# Tuning a minibinder against a leukotriene A4 hydrolase-type C-terminal domain

The target comes from a vertebrate protein annotated as containing a peptidase M1 leukotriene A4 hydrolase/aminopeptidase C-terminal domain.

Target sequence: MALDRELKRSRERKRRIDGDRQIEVRHRWCELVVKHKYAQAYGDVEHFLIHDQAMGVYLYGELMVQEDSRQQALARRCLSLVQNEMDQSARRVVEEMVL

The site is mostly helical. Nonpolar and aromatic target residues, including Val57, Tyr58, Val65, Val93 and Met97, lie alongside charged ones such as Asp20, Glu24, Arg28, Asp87 and Glu96. An 84-residue minibinder meets this surface with its first and third helices.

Starting binder: KKRRRRILRRTAKPLRDFAYEQEERLPDNDDARNPVREKFYDKLEDVEDHGSDSDFRPALQELLDAFLELIELFARARRRRRRQ

Predicted starting complex, target first:
Amino acid sequence: MALDRELKRSRERKRRIDGDRQIEVRHRWCELVVKHKYAQAYGDVEHFLIHDQAMGVYLYGELMVQEDSRQQALARRCLSLVQNEMDQSARRVVEEMVL
Amino acid sequence: KKRRRRILRRTAKPLRDFAYEQEERLPDNDDARNPVREKFYDKLEDVEDHGSDSDFRPALQELLDAFLELIELFARARRRRRRQ
Repeated sequence: MALDRELKRSRERKRRIDGDRQIEVRHRWCELVVKHKYAQAYGDVEHFLIHDQAMGVYLYGELMVQEDSRQQALARRCLSLVQNEMDQSARRVVEEMVL
Repeated sequence: KKRRRRILRRTAKPLRDFAYEQEERLPDNDDARNPVREKFYDKLEDVEDHGSDSDFRPALQELLDAFLELIELFARARRRRRRQ
């Protein structure tokens, strides 16, 4: 009984931590996709930027710095989709990078 | 190019404001002199003070690399908060 409750609490804590690590893993995947211009996976980058706007600020910077017209178009498209929903501080920096 | 330097100069202030806002959302930090933080804010200060004189690509790349390290630090801090 007591041991079973302890195992249950450990599993619940692990699930929370695993969720956060999944966001970090997807971010690292997107980093590689952008840096290596792996266009097959630009959809993954778009999905990330639409759904995790605070974590996406770095990726907007990388998309613009690469000076690749497809990556810059991707950044502009993502910004247009989430601009009105973004946290103000994230929006300001991304607008300066992209626009 | 001129556009690249404009992006760097115009981005530094909003990027600083964003970083400060993320710091305020984290638990209290006893190590305000963390090397990751110091590196990032030092590079921002360099851009704010000397951005028009800097070689745009290396300076922007260095700032973005430091920023990546900073957001990783923030992610770790958020995980620690949730455990508590």

Every structure here, and every verdict on whether a change helps or harms binding, is computed rather than measured. Each round modifies the baseline, the best design up to that point.

## Round 1: Leu64Ile and Arg79Glu

Calculations indicate that Leu64Ile with Arg79Glu strongly disfavors complex formation. Both sit on the binder's third helix, where Leu64 rests against target Tyr58, Gly61 and Val65, and Arg79 forms a salt bridge with target Glu24. The variant has no reliable placement. Isoleucine branches closer to the backbone and may fit poorly, while glutamate would face another acid. Either could be responsible.

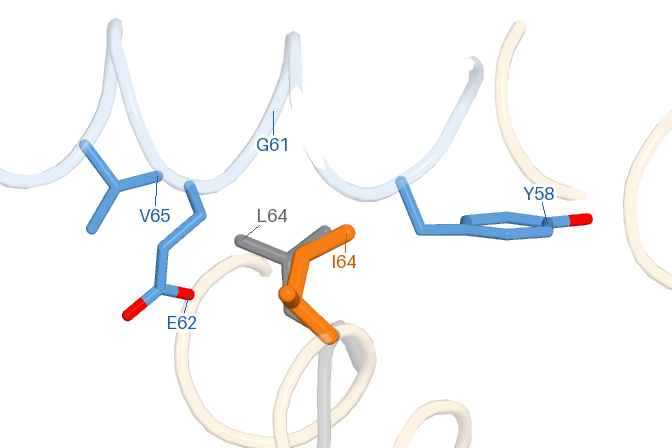
Leu64Ile beside target Tyr58, Gly61, Glu62 and Val65, with the old side chain gray, the new one orange and target residues blue. Here and below, any dashes link polar atoms that lie close in one sampled model; the text follows the consensus of the predictions, so the two can differ.

## Round 2: Phe18Met, Arg57Ile and Ile71Leu

With Phe18Met, Arg57Ile and Ile71Leu, predicted affinity sinks far below the baseline. Phe18, on the first helix, covers target Val57, Ser89 and Ala90. On the third, Ile71 leans on target Tyr58 and Arg57 grazes target Val65 and Glu67. No dependable complex emerges. The replacements are all hydrophobic, so shape may matter, though their effects cannot be separated.

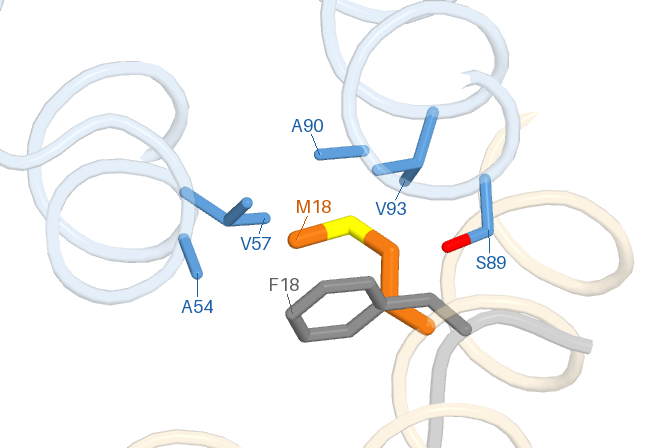
Phe18Met laid onto the earlier pose, near target Ala54, Val57, Ser89, Ala90 and Val93.

## Round 3: Arg10Lys and Glu21Tyr

The Arg10Lys, Glu21Tyr variant is expected to bind much less tightly than the baseline. On the first helix, Arg10 pairs with target Glu96 and Glu21 hydrogen-bonds to target Ser89. The variant's position is uncertain. Lysine keeps the charge but lacks arginine's broad hydrogen-bonding head, and tyrosine is far bulkier than glutamate, so either polar link could suffer.

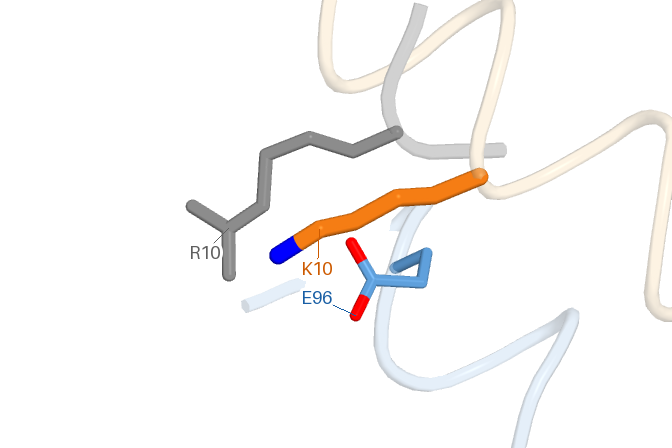
Arg10Lys beside target Glu96.

## Round 4: Arg10Tyr, Arg25Met and Leu64Phe

The mutant carrying Arg10Tyr, Arg25Met and Leu64Phe should, by prediction, bind far less avidly than the baseline. It yields no trustworthy pose. Neutral replacements cannot reproduce the salt bridges from Arg10 and Arg25, both on the first helix, to target Glu96 and Asp87. A ring at position 64 might also crowd the surface around target Gly61.

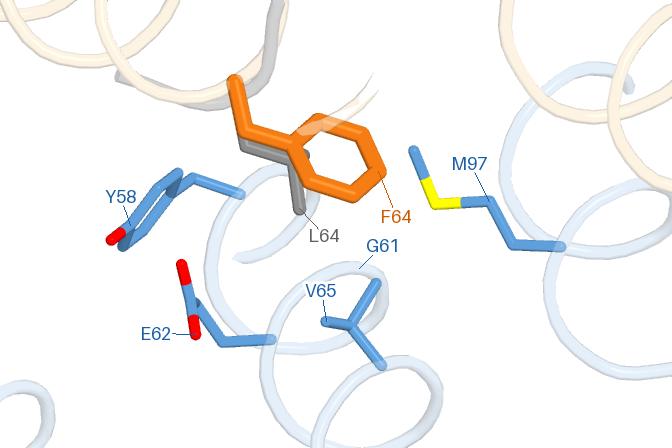
Leu64Phe laid onto the earlier pose, among target Tyr58, Gly61, Glu62, Val65 and Met97.

## Round 5: Leu68Val

Calculations indicate that Leu68Val heavily disfavors association. Leu68 extends from the third helix to target Glu31 and Tyr58, whereas the valine variant cannot be placed with confidence. This lone change points directly to position 68. Valine is shorter and less comfortable in a helix, and plausibly cannot fill the same space.

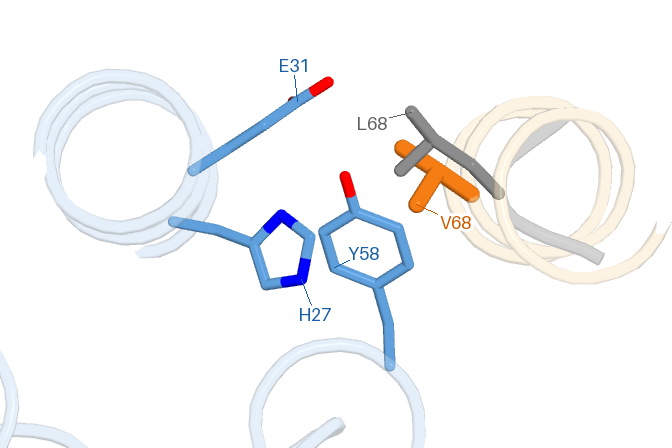
Leu68Val near target His27, Glu31 and Tyr58.

## Round 6: Arg10Tyr, Phe18Ile and Ala75Trp

Combining Arg10Tyr, Phe18Ile and Ala75Trp drops the computed affinity far below the baseline. The model finds no convincing arrangement. The changes remove the charge facing target Glu96 and the ring over target Val57. They also put the largest side chain where little Ala75, on the third helix, sits against target Glu24. Any of these could upset the fit.

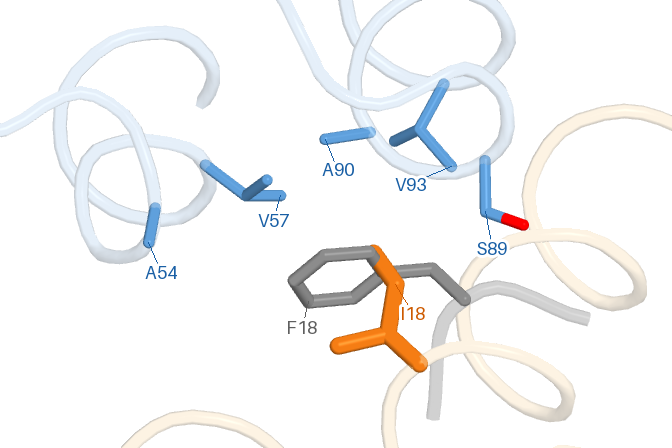
Phe18Ile near target Ala54, Val57, Ser89, Ala90 and Val93.

## Round 7: Thr11Asn, Glu21Leu and Arg78Tyr

The variant with Thr11Asn, Glu21Leu and Arg78Tyr is predicted to bind much more weakly than the baseline. Thr11, on the first helix, lies against target Met97, while Arg78, on the third, only brushes target Met55. Again the pose is unresolved. Asparagine lacks threonine's methyl group, and leucine cannot make Glu21's hydrogen bond to target Ser89, so both are reasonable suspects.

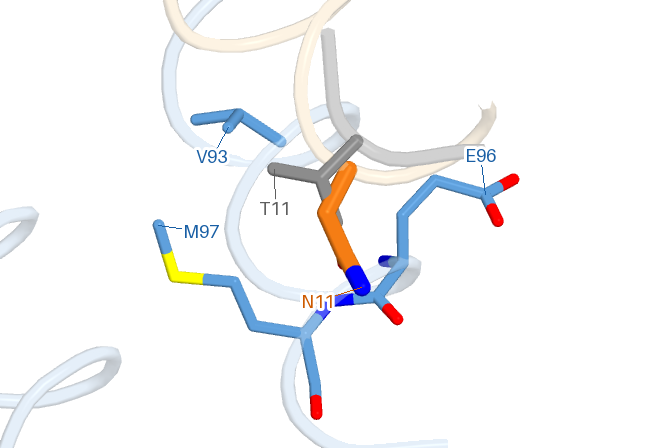
Thr11Asn laid onto the earlier pose, near target Val93, Glu96 and Met97.

## Round 8: Phe18Leu and Leu64Phe

The Phe18Leu, Leu64Phe mutant is expected to bind far less avidly than the baseline. The exchange preserves composition, yet gives no credible complex. Perhaps the surface at target Val57 and Ala90 needs a broad ring, while that at target Tyr58 and Gly61 needs leucine's shape. Neither position is tested alone.

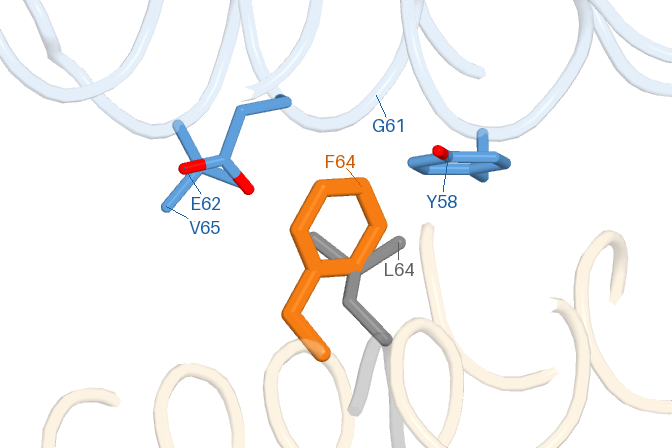
Leu64Phe beside target Tyr58, Gly61, Glu62 and Val65.

## Round 9: Lys1Ser

Calculations indicate that Lys1Ser favors complex formation, and it enters the baseline. Lys1, in the loop at the binder's N-terminus, has no lasting target contact, and serine just skims target Glu67. So light a touch does not explain the gain.

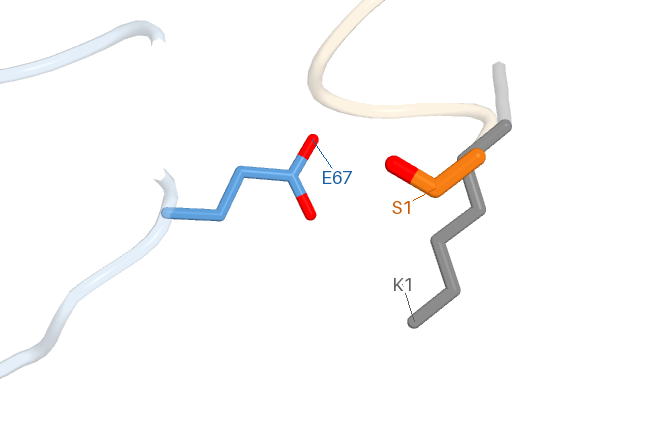
Lys1Ser near target Glu67.

## Round 10: Ile7Lys and Asp65Ser

With Ile7Lys and Asp65Ser, predicted affinity rises above the baseline, and both are kept. Ile7, on the first helix, lightly touches target Glu96 and Met97. Lysine extends that loose contact to target Val98 and Leu99, and its charge may suit the acidic neighborhood. On the third helix, Ser65 gives up Asp65's salt bridge to target Lys35, which is evidently dispensable here.

Elsewhere, binder Arg57 gains a hydrogen bond to the backbone of target Val65, and binder Gln61 settles against that valine. Binder Arg3 no longer sits near the like-charged target Arg76, while binder Arg4 loses its packing on target Glu67. The benefit may be partly indirect.

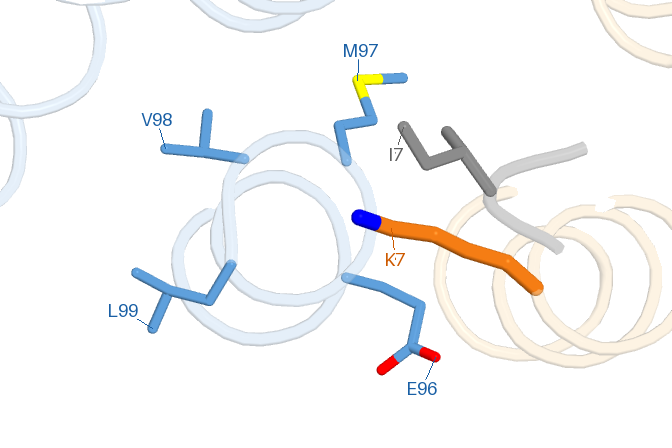
Ile7Lys beside target Glu96, Met97, Val98 and Leu99.

## Round 11: Ile71Arg and Arg83Ala

The Ile71Arg, Arg83Ala variant should bind much less tightly than the baseline, according to the model. It has no well-defined pose. Arg83, near the end of the third helix, hardly reaches target Ile17, whereas Ile71 packs against target Tyr58. Putting a charge into that nonpolar contact seems the likelier problem.

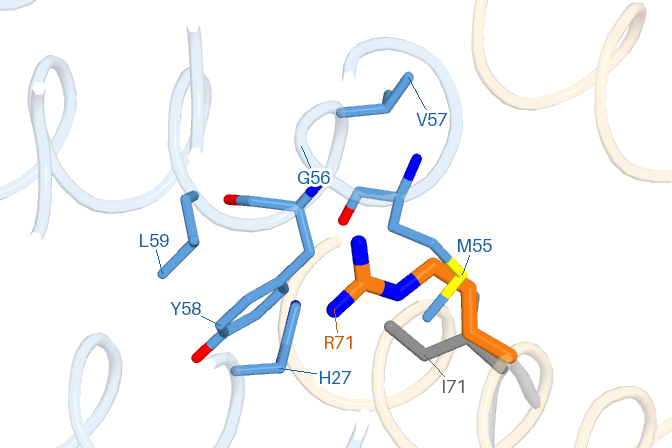
Ile71Arg laid onto the earlier pose, near target His27, Met55, Val57 and Tyr58.

## Round 12: Pro14Leu, Leu60Phe and Gln61Leu

The mutant combining Pro14Leu, Leu60Phe and Gln61Leu is expected to bind more avidly, and becomes the baseline. Leu14 keeps proline's contacts with target Arg92 and Val93 and adds target Glu96. Removing proline may also steady the first helix, where Lys7 now hydrogen-bonds to the backbone of target Glu96.

On the third helix, Phe60 reaches beyond target Val65, the old leucine's partner, to target Gly61 and Met97. Leu61 retains glutamine's contact with target Val65 but offers a wholly nonpolar side chain. Fuller hydrophobic coverage is a plausible explanation, with the credit belonging to the set.

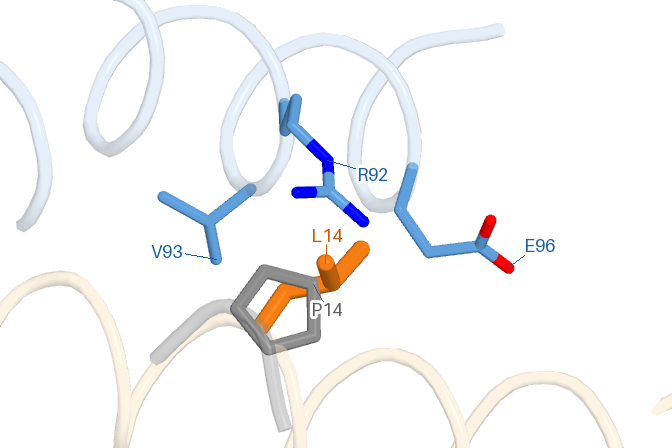
Pro14Leu beside target Arg92, Val93 and Glu96.

## Round 13: Leu68Val

On this baseline, calculations indicate that Leu68Val again strongly disfavors the complex. The binder shifts, and Val68 meets target Val57 instead of Glu31 and Tyr58. New contacts appear, including a salt bridge from binder Glu21 to target Arg92, but binder Leu14 leaves target Val93 and binder Phe18 leaves target Ala54. Leucine's reach seems to help hold the whole interface in register.

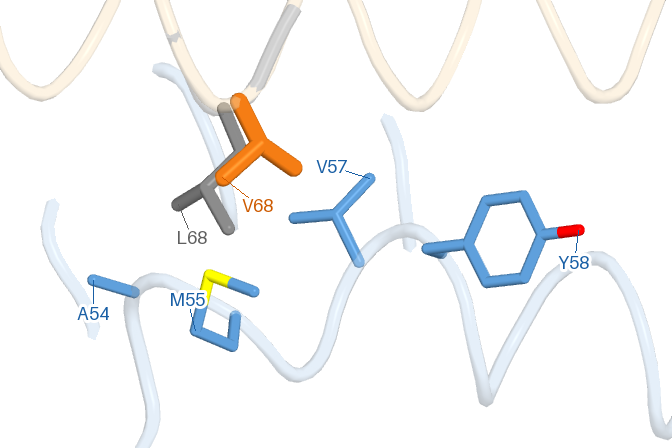
Leu68Val with the old binder laid onto the new pose, near target Ala54, Met55, Val57 and Tyr58.

## Round 14: Leu15Ala and Phe67Tyr

With Leu15Ala and Phe67Tyr, modelled affinity falls below the baseline. On the first helix, alanine keeps only a trace of Leu15's packing on target Val93. On the third, Phe67 lies against target Val57 and Tyr58, but Tyr67 instead contacts target Ser89 and Val93, hydrogen-bonding to the serine's backbone. The pose moves, and binder Leu14 loses target Arg92 and Val93. The new bond apparently does not repay the disturbed packing.

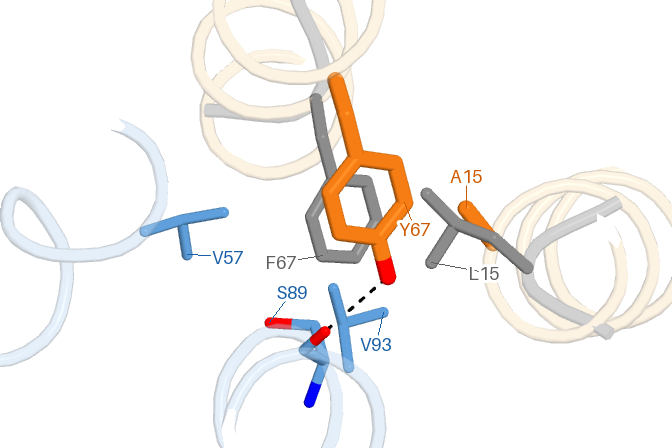
Phe67Tyr and Leu15Ala with the old binder laid onto the new pose, near target Val57, Ser89 and Val93.

## Round 15: Ile71Arg

The Ile71Arg variant is predicted to bind far less tightly than the baseline. Ile71 now rests on target Met55 and Tyr58, whereas arginine finds no stable partner. The binder moves, separating its Phe18 from target Ala54 and its Phe60 from target Gly61. This change is damaging by itself, supporting the inference that the spot suits a compact hydrophobic residue.

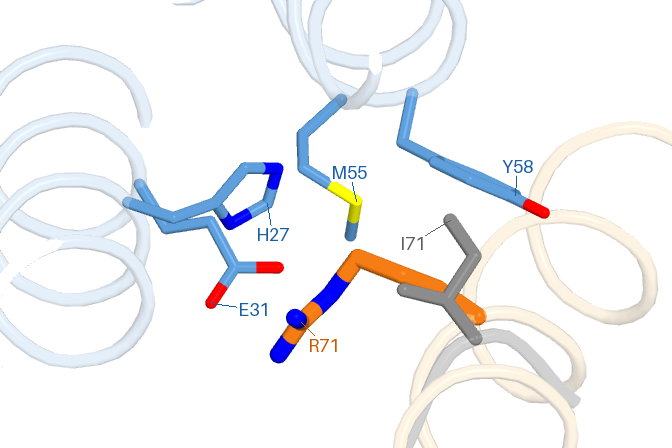
Ile71Arg near target His27, Glu31, Met55 and Tyr58.

## Round 16: Arg4Met and Leu73Ala

The Arg4Met, Leu73Ala mutant is expected to bind much less avidly than the baseline. Arg4, early in the first helix, only grazes target Glu67, while methionine packs against target Met64 and Glu67. The pose changes, however, and binder Phe18 loses target Ala54 and Val57. Position 73, on the third helix, has no steady target contact before or after, so any effect there may come through the binder's own fold.

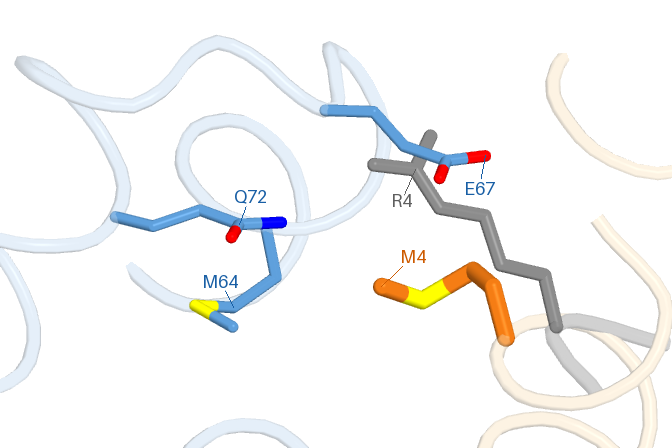
Arg4Met with the old binder laid onto the new pose, near target Met64, Glu67 and Gln72.

## Round 17: Arg4Met

Calculations indicate that Arg4Met alone disfavors complex formation, though less severely, which suggests that Leu73Ala adds to the loss in round 16. Met4 again lies against target Met64 and Glu67. Meanwhile binder Phe18, Phe60 and Leu64 lose touch with target Val57, Gly61 and Val65, respectively. A contact gained at the edge seems to cost packing in the center.

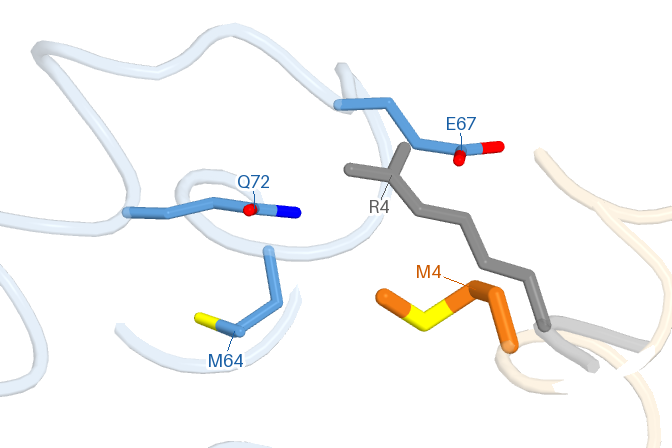
Arg4Met with the old binder laid onto the new pose, beside target Met64, Glu67 and Gln72.

## What this target wants from a binder

The best design is that of round 12, carrying Lys1Ser, Ile7Lys, Pro14Leu, Leu60Phe, Gln61Leu and Asp65Ser. It is predicted to bind far better than the starting design, with a confidently modelled interface.

Final binder: SKRRRRKLRRTAKLLRDFAYEQEERLPDNDDARNPVREKFYDKLEDVEDHGSDSDFRPAFLELLSAFLELIELFARARRRRRRQ

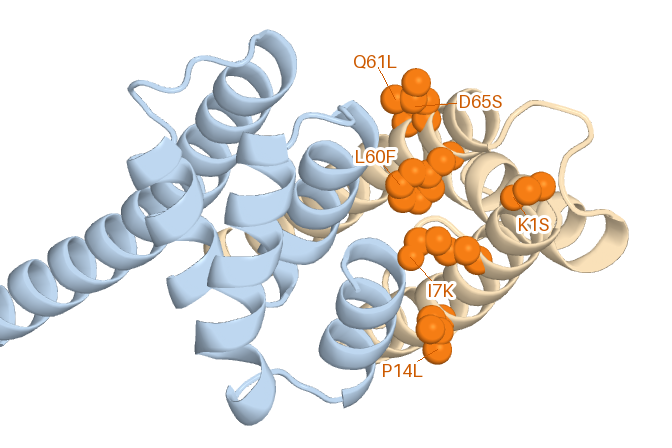
The whole final complex, with the target pale blue, the binder pale orange and side chains that differ from the start as orange spheres.

The predictions favor a closely fitted hydrophobic center. On the binder's first helix, Leu14 and Leu15 cover target Val93, Thr11 meets target Met97, and the Phe18 ring spans target Ala54, Val57, Ser89 and Ala90. On the third, Phe60, Leu61 and Leu64 gather around target Val65, while Phe67, Leu68 and Ile71 surround target Tyr58. The evidence is most direct for leucine's length at 68 and a nonpolar residue at 71, since the other central positions change only in groups.

Around this center, the favored design pairs binder Arg10, Arg25, Arg79 and Arg82 with target Glu96, Asp87, Glu24 and Asp20, and binder Glu72 with target Arg28. Binder Lys7, Glu21 and Arg57 supply hydrogen bonds, Ala75 stays small, and serine is preferred to lysine at position 1.

The predictions argue against shortening Leu68, charging position 71 or placing methionine at position 4. More tentatively, they discourage removing the Phe18 ring, reshaping Leu64, and accepting new contacts that pull the central residues off the target.